Mutating a nanobody against a Weizmannia acidilactici methyltransferase

A tryptophan, with its broad indole ring, sat on a loop of the target, a methyltransferase from Weizmannia acidilactici. The surrounding site combined several β-strands with loops bearing both aromatic and acidic side chains. All structures and binding changes below were computed, and none was measured in the lab.

Target sequence, possibly one domain of the enzyme: MGWTTDLPKTLANIFGYLKPVGTFIFSWEHPFYSRIAYNGKQFIMKESYHDEEPLQKESWHGVPIVMHQRKISTFVNELIRHGFIIENMVEEFFGETDTNSNPNEWYVSQKAALVPPTIIFKASKPQ

Starting nanobody (VHH), the binder: QVQLVESGGGLVQPGRSLRLSCAASGYTLIFIPMAWYRQAPGKQRELVASIFGSGSTNYADSVKGRFTISRDNGKNTVYLQMNSLKPEDTAVYYCNVPHLGYWGQGTQVTVSS

Predicted complex (target, then binder):
């Protein structure tokens, strides 16, 4: 099931599910990471950060998905609008570096060194 | 706050299979990246496989084609299916949430004739 189409409904359901002071941790592909591509020479912005229109993408496993390209402020403001307290946000890739020289993946590794691949929110329901 | 508990390790003969499980409890985890690492005696801990919220996976070259990482939607559980096991796969296997630094206690896998 893709979580790509209805962020407000998803957050409303989580809010209803959580007990008071309940905490959840939510992850998404980082909005900058999803908009940057390698053109054979350098990493470029292939799409405007301001564009939140859905994109049809073929997944890594060949299954088509629709991906909503959202800004960080969209995630933050939707969490706030649904009554969550944002406890923490993480943009960095923690800790380990695969030092293998896999030529098929080197530019993905270099991309992650420049732009965080993931954004993570820790949020809670108030009392 | 997040507790990770691995299970499914054991002693098996080469060529056999094991399935490891990692159950997460505490916070509700939504689309969180999860990973399996292993550490053999006298060696550094190494990444074995990872799975992202999107379902995308990565594997160490030494396990590609033999190991499969998967997750169970709704159970907060990640699995590592290990097929065609070799003595070189002998290690303690750890479940990890990479971006948050949570680690399990580990489960021993021993592949020996």
């Amino acid at each position: 099931m893709g979580w790509t189409t209805d962020l407000p409904k998803t957050l409303a359901n989580i809010f209803g599910y959580l007990k008071p002071v309940g905490t959840f941790i939510f992850s998404w592909e980082h909005p900058f990471y999803s908009r940057i591509a390698y053109n054979g020479k350098q990493f470029i912005m292939k799409e405007s950060y301001h564009d939140e229109e859905p994109l049809q993408k073929e997944s890594w496993h060949g299954v088509p998905i629709v991906m909503h390209q959202r800004k960080i402020s969209t995630f933050v403001n939707e969490l706030i609008r649904h009554g969550f307290i944002i406890e923490n946000m993480v943009e960095e890739f923690f800790g380990e570096t695969d030092t293998n020289s896999n030529p098929n993946e080197w530019y993905v590794s270099q991309k992650a060194a420049l732009v965080p691949p993931t954004i993570i929110f820790k949020a809670s329901k108030p009392q | 706050q997040v507790q990770l508990v691995e299970s499914g390790g054991g002693l098996v003969q080469p060529g056999r299979s094991l399935r490891l499980s990692c159950a997460a409890s505490g916070y509700t985890l939504i689309f969180i990246p999860m990973a399996w690492y292993r550490q053999a005696p006298g060696k550094q801990r190494e990444l074995v496989a990872s799975i992202f919220g999107s379902g995308s996976t990565n594997y160490a070259d030494s396990v590609k084609g033999r190991f499969t990482i998967s997750r169970d939607n709704g159970k907060n559980t990640v699995y590592l299916q290990m097929n065609s096991l070799k003595p070189e796969d002998t290690a303690v296997y750890y479940c990890n949430v990479p971006h948050l630094g949570y680690w399990g206690q580990g489960t021993q896998v021993t592949v020996s004739s």

Residues were numbered sequentially along each chain, with no antibody numbering scheme. Each mutant was built on the best design so far and compared with it. At first that was the starting nanobody, which could not be placed confidently on the target.

1. The first mutant combined I30V and F31L in CDR1, and its predicted affinity decreased relative to the start. Both mutations trimmed hydrophobic side chains, and the second removed an aromatic ring. With neither design reliably placed, no contact could explain the loss, and the pair was dropped.

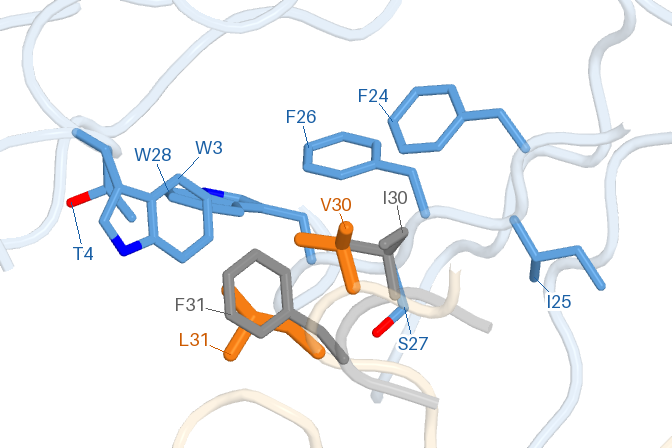
I30V and F31L near target Trp3, Phe26 and Trp28, with old side chains in gray, new ones in orange and target residues in blue. Throughout, dashed lines are the polar contacts of just the one model drawn; the discussion ignores those that don't recur across predictions.

2. The predicted effect of Y27W, also in CDR1, was weaker binding. Tryptophan kept the position aromatic but replaced the phenol with a bulkier double ring. The binding mode remained uncertain, so the cause was unclear, and binder Tyr27 stayed.

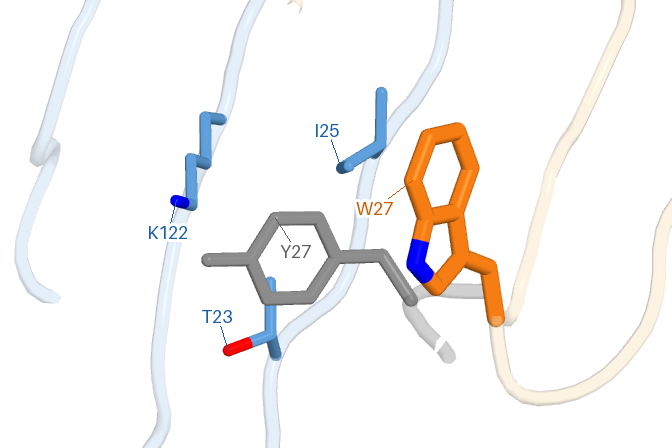
Y27W with target Thr23, Ile25 and Lys122.

3. Our calculations indicated that S56T in CDR2 was roughly neutral toward complex formation. Threonine preserved the hydroxyl and added a methyl group, a small change that left the placement unresolved. The starting nanobody remained the best design so far.

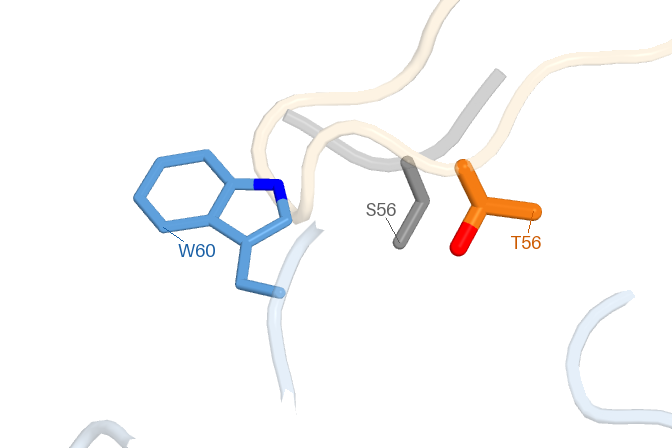
S56T with target Trp60.

4. Given Y27L in CDR1, predicted binding dropped. Leucine offered hydrophobic surface without the ring or hydroxyl of tyrosine. There were again no trustworthy contacts to compare, but neither a larger nor a smaller side chain had helped here, and tyrosine was retained.

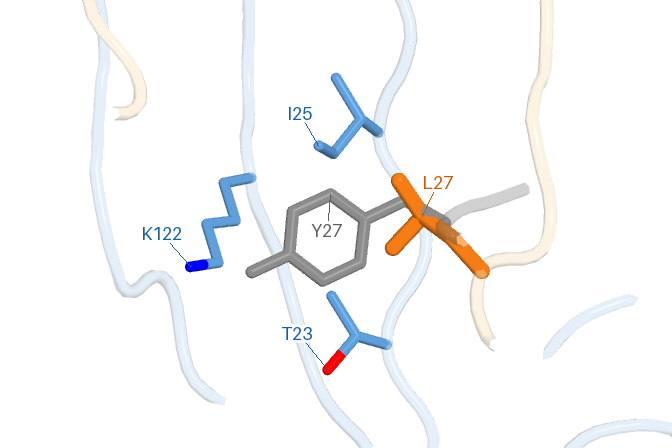
Y27L with target Thr23, Ile25 and Lys122.

5. The bottom line on S54Q in CDR2 was improved predicted binding. The nanobody now adopted a well-defined pose, with its Gln54 resting against Trp106 in a target loop. Glutamine reaches farther than serine and can lay its methylenes and flat amide on an indole, which may have helped anchor CDR2. This mutant became the best design so far.

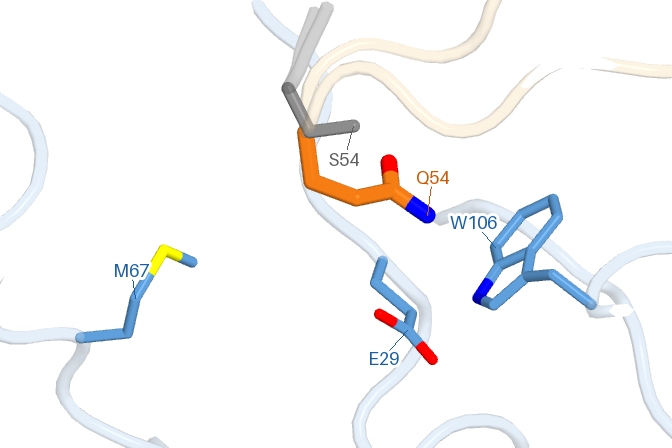
S54Q with target Glu29, Met67 and Trp106.

6. With I32L in CDR1, computed affinity decreased relative to the S54Q design. Binder Ile32 had lain along the target strand at Ile25, Phe26 and Ser27, whereas the leucine mutant had no dependable pose. The two side chains are isomers, so shape or the preference of β-branched residues for an extended backbone probably mattered. Isoleucine was kept.

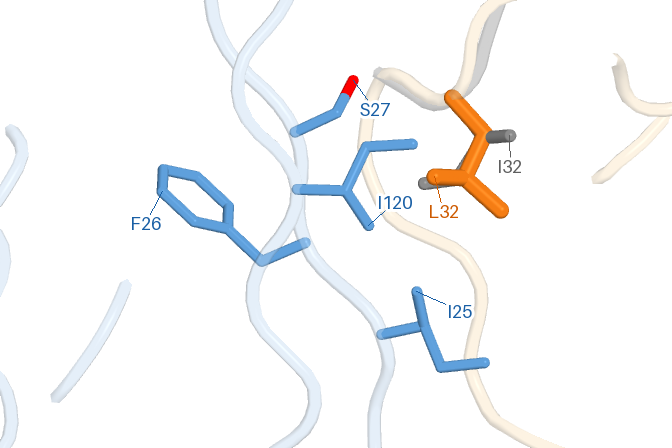
I32L with target Ile25, Phe26, Ser27 and Ile120.

7. P33Q in CDR1 was expected to weaken binding. Binder Pro33 had pressed against Thr118 on a target strand, and with glutamine the placement became uncertain. Proline both restrains the backbone and presents a compact nonpolar ring, and a flexible polar side chain may have replaced neither function. The mutation was discarded.

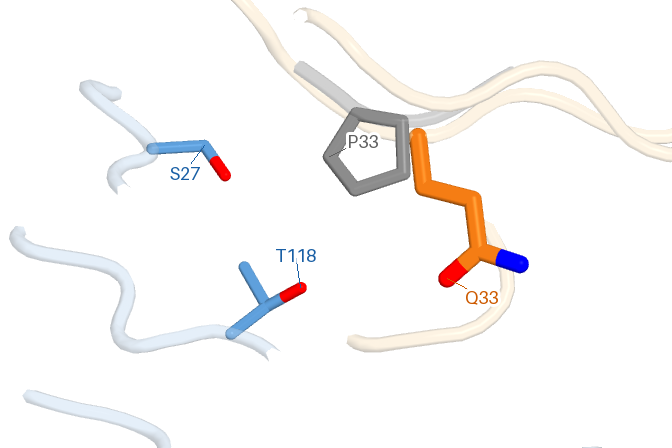
P33Q with target Ser27 and Thr118.

8. According to our calculations, F31V in CDR1 disfavored complex formation. Binder Phe31 had contacted target Trp3 and Trp28, but the valine mutant could not be positioned with confidence. Valine may have given up those ring contacts while offering nothing in exchange. The S54Q design stood.

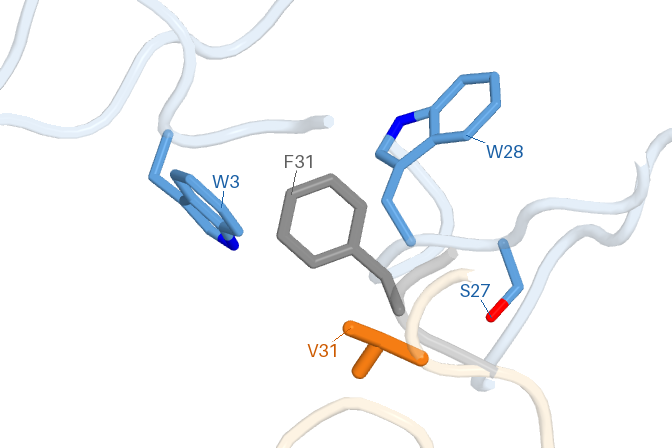
F31V with target Trp3, Ser27 and Trp28.

9. With Y27F in CDR1, predicted binding fell sharply and the defined pose was lost. Binder Tyr27 had leaned on target Thr23, Ile25 and Lys122, and the mutation removed only its hydroxyl. That group may have suited the polar neighbors, although no hydrogen bond was identified. Tryptophan and leucine also lacked it, so this reading fitted all three replacements. Tyrosine stayed.

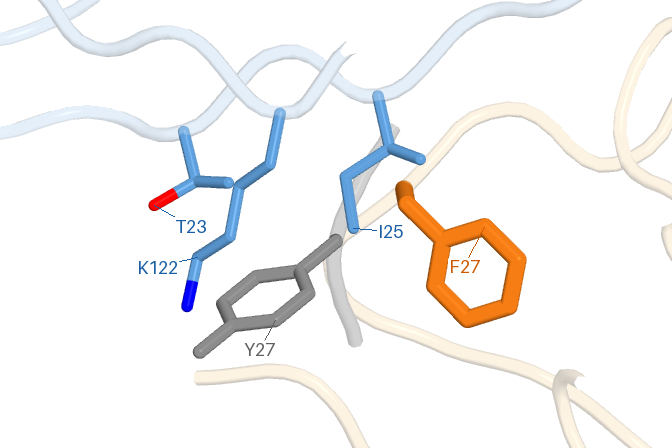
Y27F with target Thr23, Ile25 and Lys122.

10. For F52P in CDR2 together with P98K in CDR3, the verdict was far poorer predicted binding. Binder Phe52 had bridged target Trp106, Tyr107 and Thr118, while binder Pro98 only grazed target Ile120. The mutant had no reliable pose. Losing the aromatic bridge was a plausible cause, but so was altering the backbone in two places or adding a charge near nonpolar surface. Blame could not be divided, and both mutations were dropped.

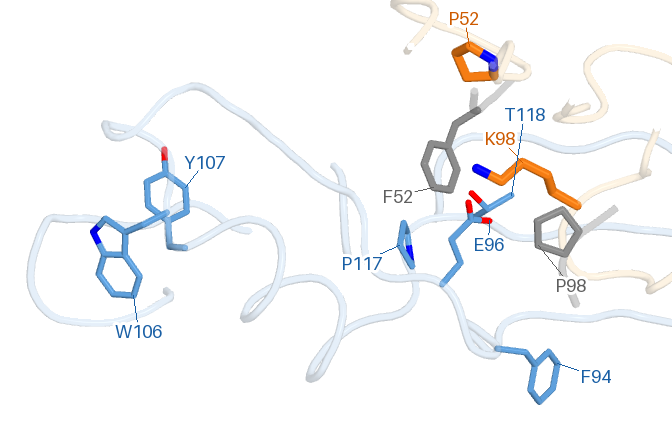
F52P and P98K with target Phe94, Trp106, Tyr107 and Thr118.

11. The next mutant paired F31D in CDR1 with Y59H in CDR2, and its predicted affinity increased. Binder Asp31 kept the contact with target Trp3 and lost that with Trp28. Its side chain hydrogen-bonded to the backbone of target Met1, and its own backbone to target Ser27. Such a side-chain bond was unavailable to valine or leucine. Binder His59 brushed target Glu96, where tyrosine had made no lasting contact.

Elsewhere, binder Ile30 reached target Met1, and binder Pro33 and Phe52 reached target Phe94. Binder Ile32 lost target Ser27, while binder His99 lost its packing on target Phe93 and its hydrogen bond to the Glu92 backbone. Neither mutation was tested alone, so the gain belonged to the pair, and both were carried forward.

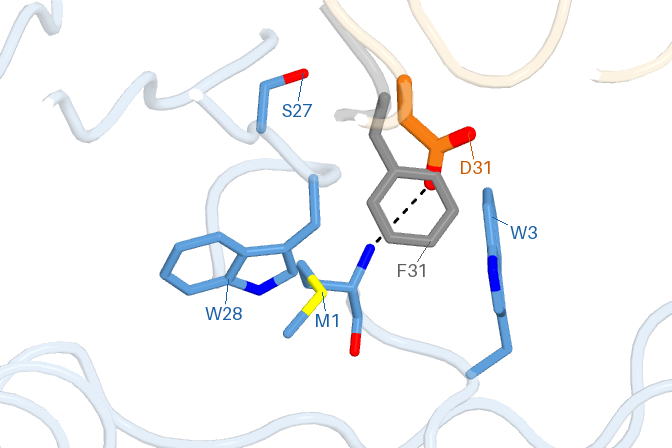
F31D with target Met1, Trp3, Ser27 and Trp28.

12. The expected effect of H99F in CDR3 was stronger binding. Binder His99 had touched target Val90, Glu92 and Phe94 and hydrogen-bonded to the backbone of Phe93. Phenylalanine gave up that bond but packed against all four residues, suggesting that a nonpolar ring suited this patch better. Target Phe94 gained binder Leu47, in the framework, and lost binder Pro33. Binder Leu47 also left target Gly95, and binder Leu100 left target Val90. This mutant became the best design so far.

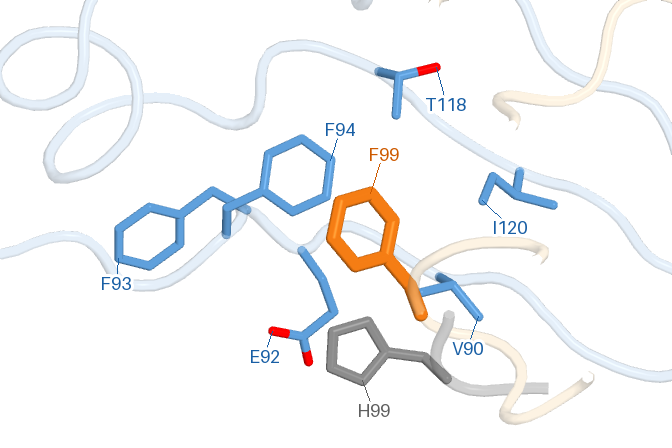
H99F with target Val90, Glu92, Phe93 and Phe94.

13. Our calculations indicated that P33E in CDR1 strongly disfavored complex formation. Binder Pro33 now sat against target Ile120, and glutamate left the pose unresolved. As with glutamine, loss of the rigid ring may have hurt, perhaps compounded by a charge beside hydrophobic surface. Proline was retained.

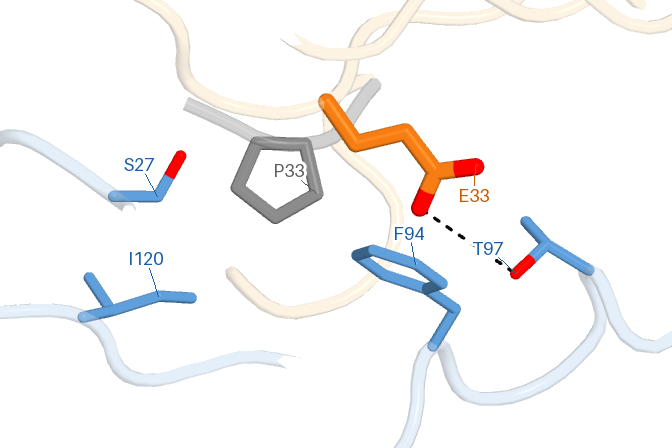
P33E with target Ser27, Phe94 and Ile120.

14. Given F99K in CDR3, modelled binding dropped. Lysine kept the contacts with target Val90 and Phe94 but lost Glu92 and Phe93, and no salt bridge to the glutamate appeared. Binder Pro33 replaced binder Leu47 against target Phe94. A slender charged chain probably covered the patch less well than a ring, and binder Phe99 stayed.

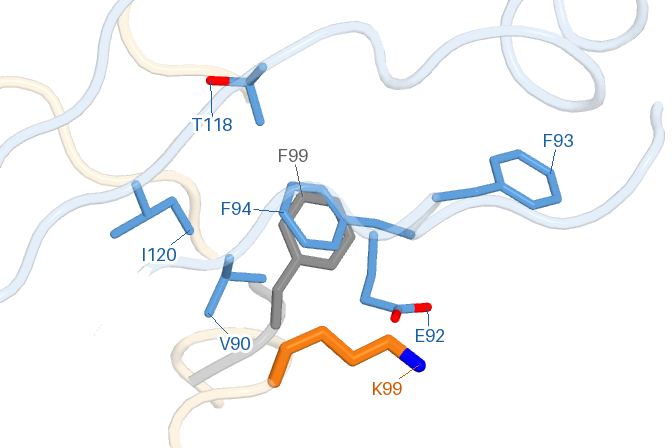
F99K with target Val90, Glu92, Phe93 and Phe94.

15. F99G in CDR3 came down to poorer predicted binding. Without a side chain, the position barely reached target Val90 and Glu92 and lost Phe93 and Phe94. New contacts formed as binder Pro33 met target Phe94, binder Leu100 met target Val90, and binder Asn58 hydrogen-bonded to target Thr97. These apparently did not make up for the missing ring, and the mutant was set aside.

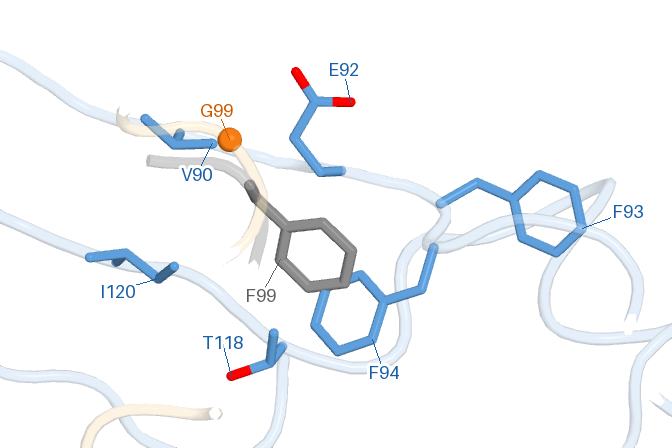
F99G with target Val90, Glu92, Phe93 and Phe94.

16. With Y102R in CDR3, computed affinity decreased greatly. Binder Tyr102 had only skimmed target Ile25, and arginine made no persistent contact. Yet the pose shifted, separating binder Leu47 from target Phe94, binder Phe52 from target Thr118, and binder Phe99 from target Phe93. The faint original contact did not explain so large a loss, and the tyrosine may instead have supported the shape of CDR3. It was kept.

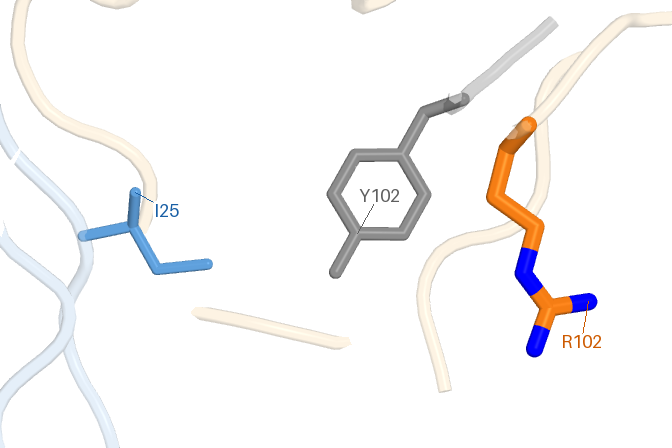
Y102R with target Ile25.

17. N58L in CDR2 was predicted to strengthen binding. Binder Asn58 had contacted target Tyr107, while leucine packed against both Tyr107 and Phe94. A nonpolar side chain of similar size plausibly suited these two rings better than an amide did. Binder Asp31 and Gln54 also gained target Trp28, binder Ile30 exchanged target Met1 and Phe26 for Phe24, and binder Phe52 lost target Pro117. The mutation was carried forward.

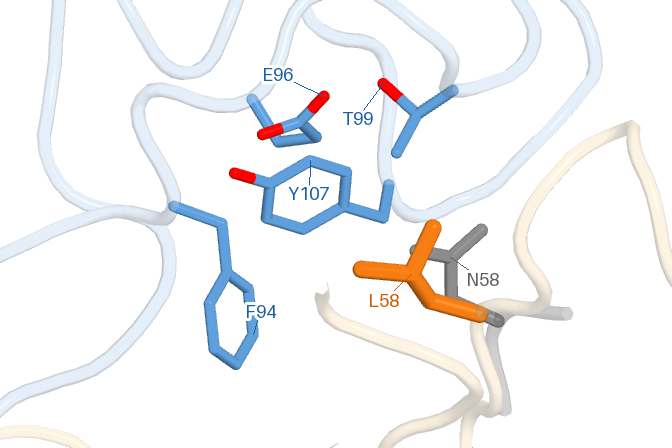
N58L with target Phe94, Glu96 and Tyr107.

18. In our calculations, F99W in CDR3 disfavored complex formation. Binder Phe99 by now touched target Val90, Glu92, Phe93, Phe94, Thr118 and Ile120. Tryptophan lost Phe93 and Thr118, and binder Phe52 also came away from target Thr118. Taken with histidine, lysine and glycine, this suggested that the patch favored a nonpolar ring of the right size over sheer bulk. Phenylalanine stayed.

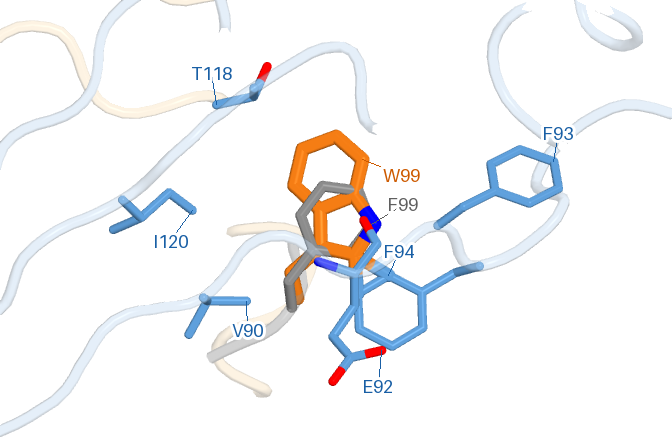
F99W with target Val90, Phe93, Phe94, Thr118 and Ile120.

The best design overall was mutant 17, carrying F31D, S54Q, N58L, Y59H and H99F. It had a confidently modelled interface and far better predicted binding than the starting nanobody.

Final sequence: QVQLVESGGGLVQPGRSLRLSCAASGYTLIDIPMAWYRQAPGKQRELVASIFGQGSTLHADSVKGRFTISRDNGKNTVYLQMNSLKPEDTAVYYCNVPFLGYWGQGTQVTVSS

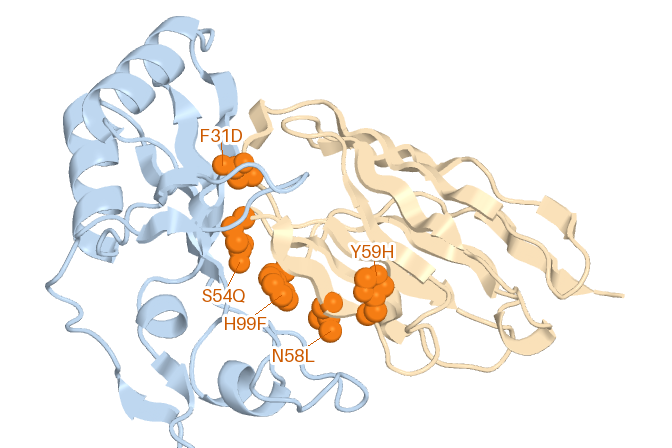
The whole final complex, with the target in pale blue, the binder in pale orange and the side chains that differ from the start as orange spheres.

The predictions favored a binder that gripped this target in three places. The first was the strand from target Thr23 to Ser27, which paired with CDR1 through backbone hydrogen bonds from binder Thr28 and Ile30. There the preferred binder side chains were Tyr27 with its hydroxyl, β-branched Ile32 on target Ile25, and rigid Pro33 on nearby target Ile120. Binder Asp31 added a hydrogen bond to the target Met1 backbone, though it was only assessed alongside His59.

The second was the largely hydrophobic patch of target Val90, Phe93, Phe94 and Ile120. It favored phenylalanine at binder position 99, with binder Leu47, Ser50, Phe52, Leu58 and Pro98 also gathered around target Phe94. The third was the aromatic pair of target Trp106 and Tyr107. Binder Phe52 spanned both, while the predictions preferred the longer glutamine at binder position 54 for the tryptophan and nonpolar leucine at 58 for the tyrosine.

The calculations argued against polar or charged replacements for binder Pro33, small aliphatic residues at 31, and smaller, larger or charged substitutes for Phe99. They also warned against assuming that conservative swaps such as Y27F and I32L were harmless, or that a residue with little target contact, such as binder Tyr102, was free to change.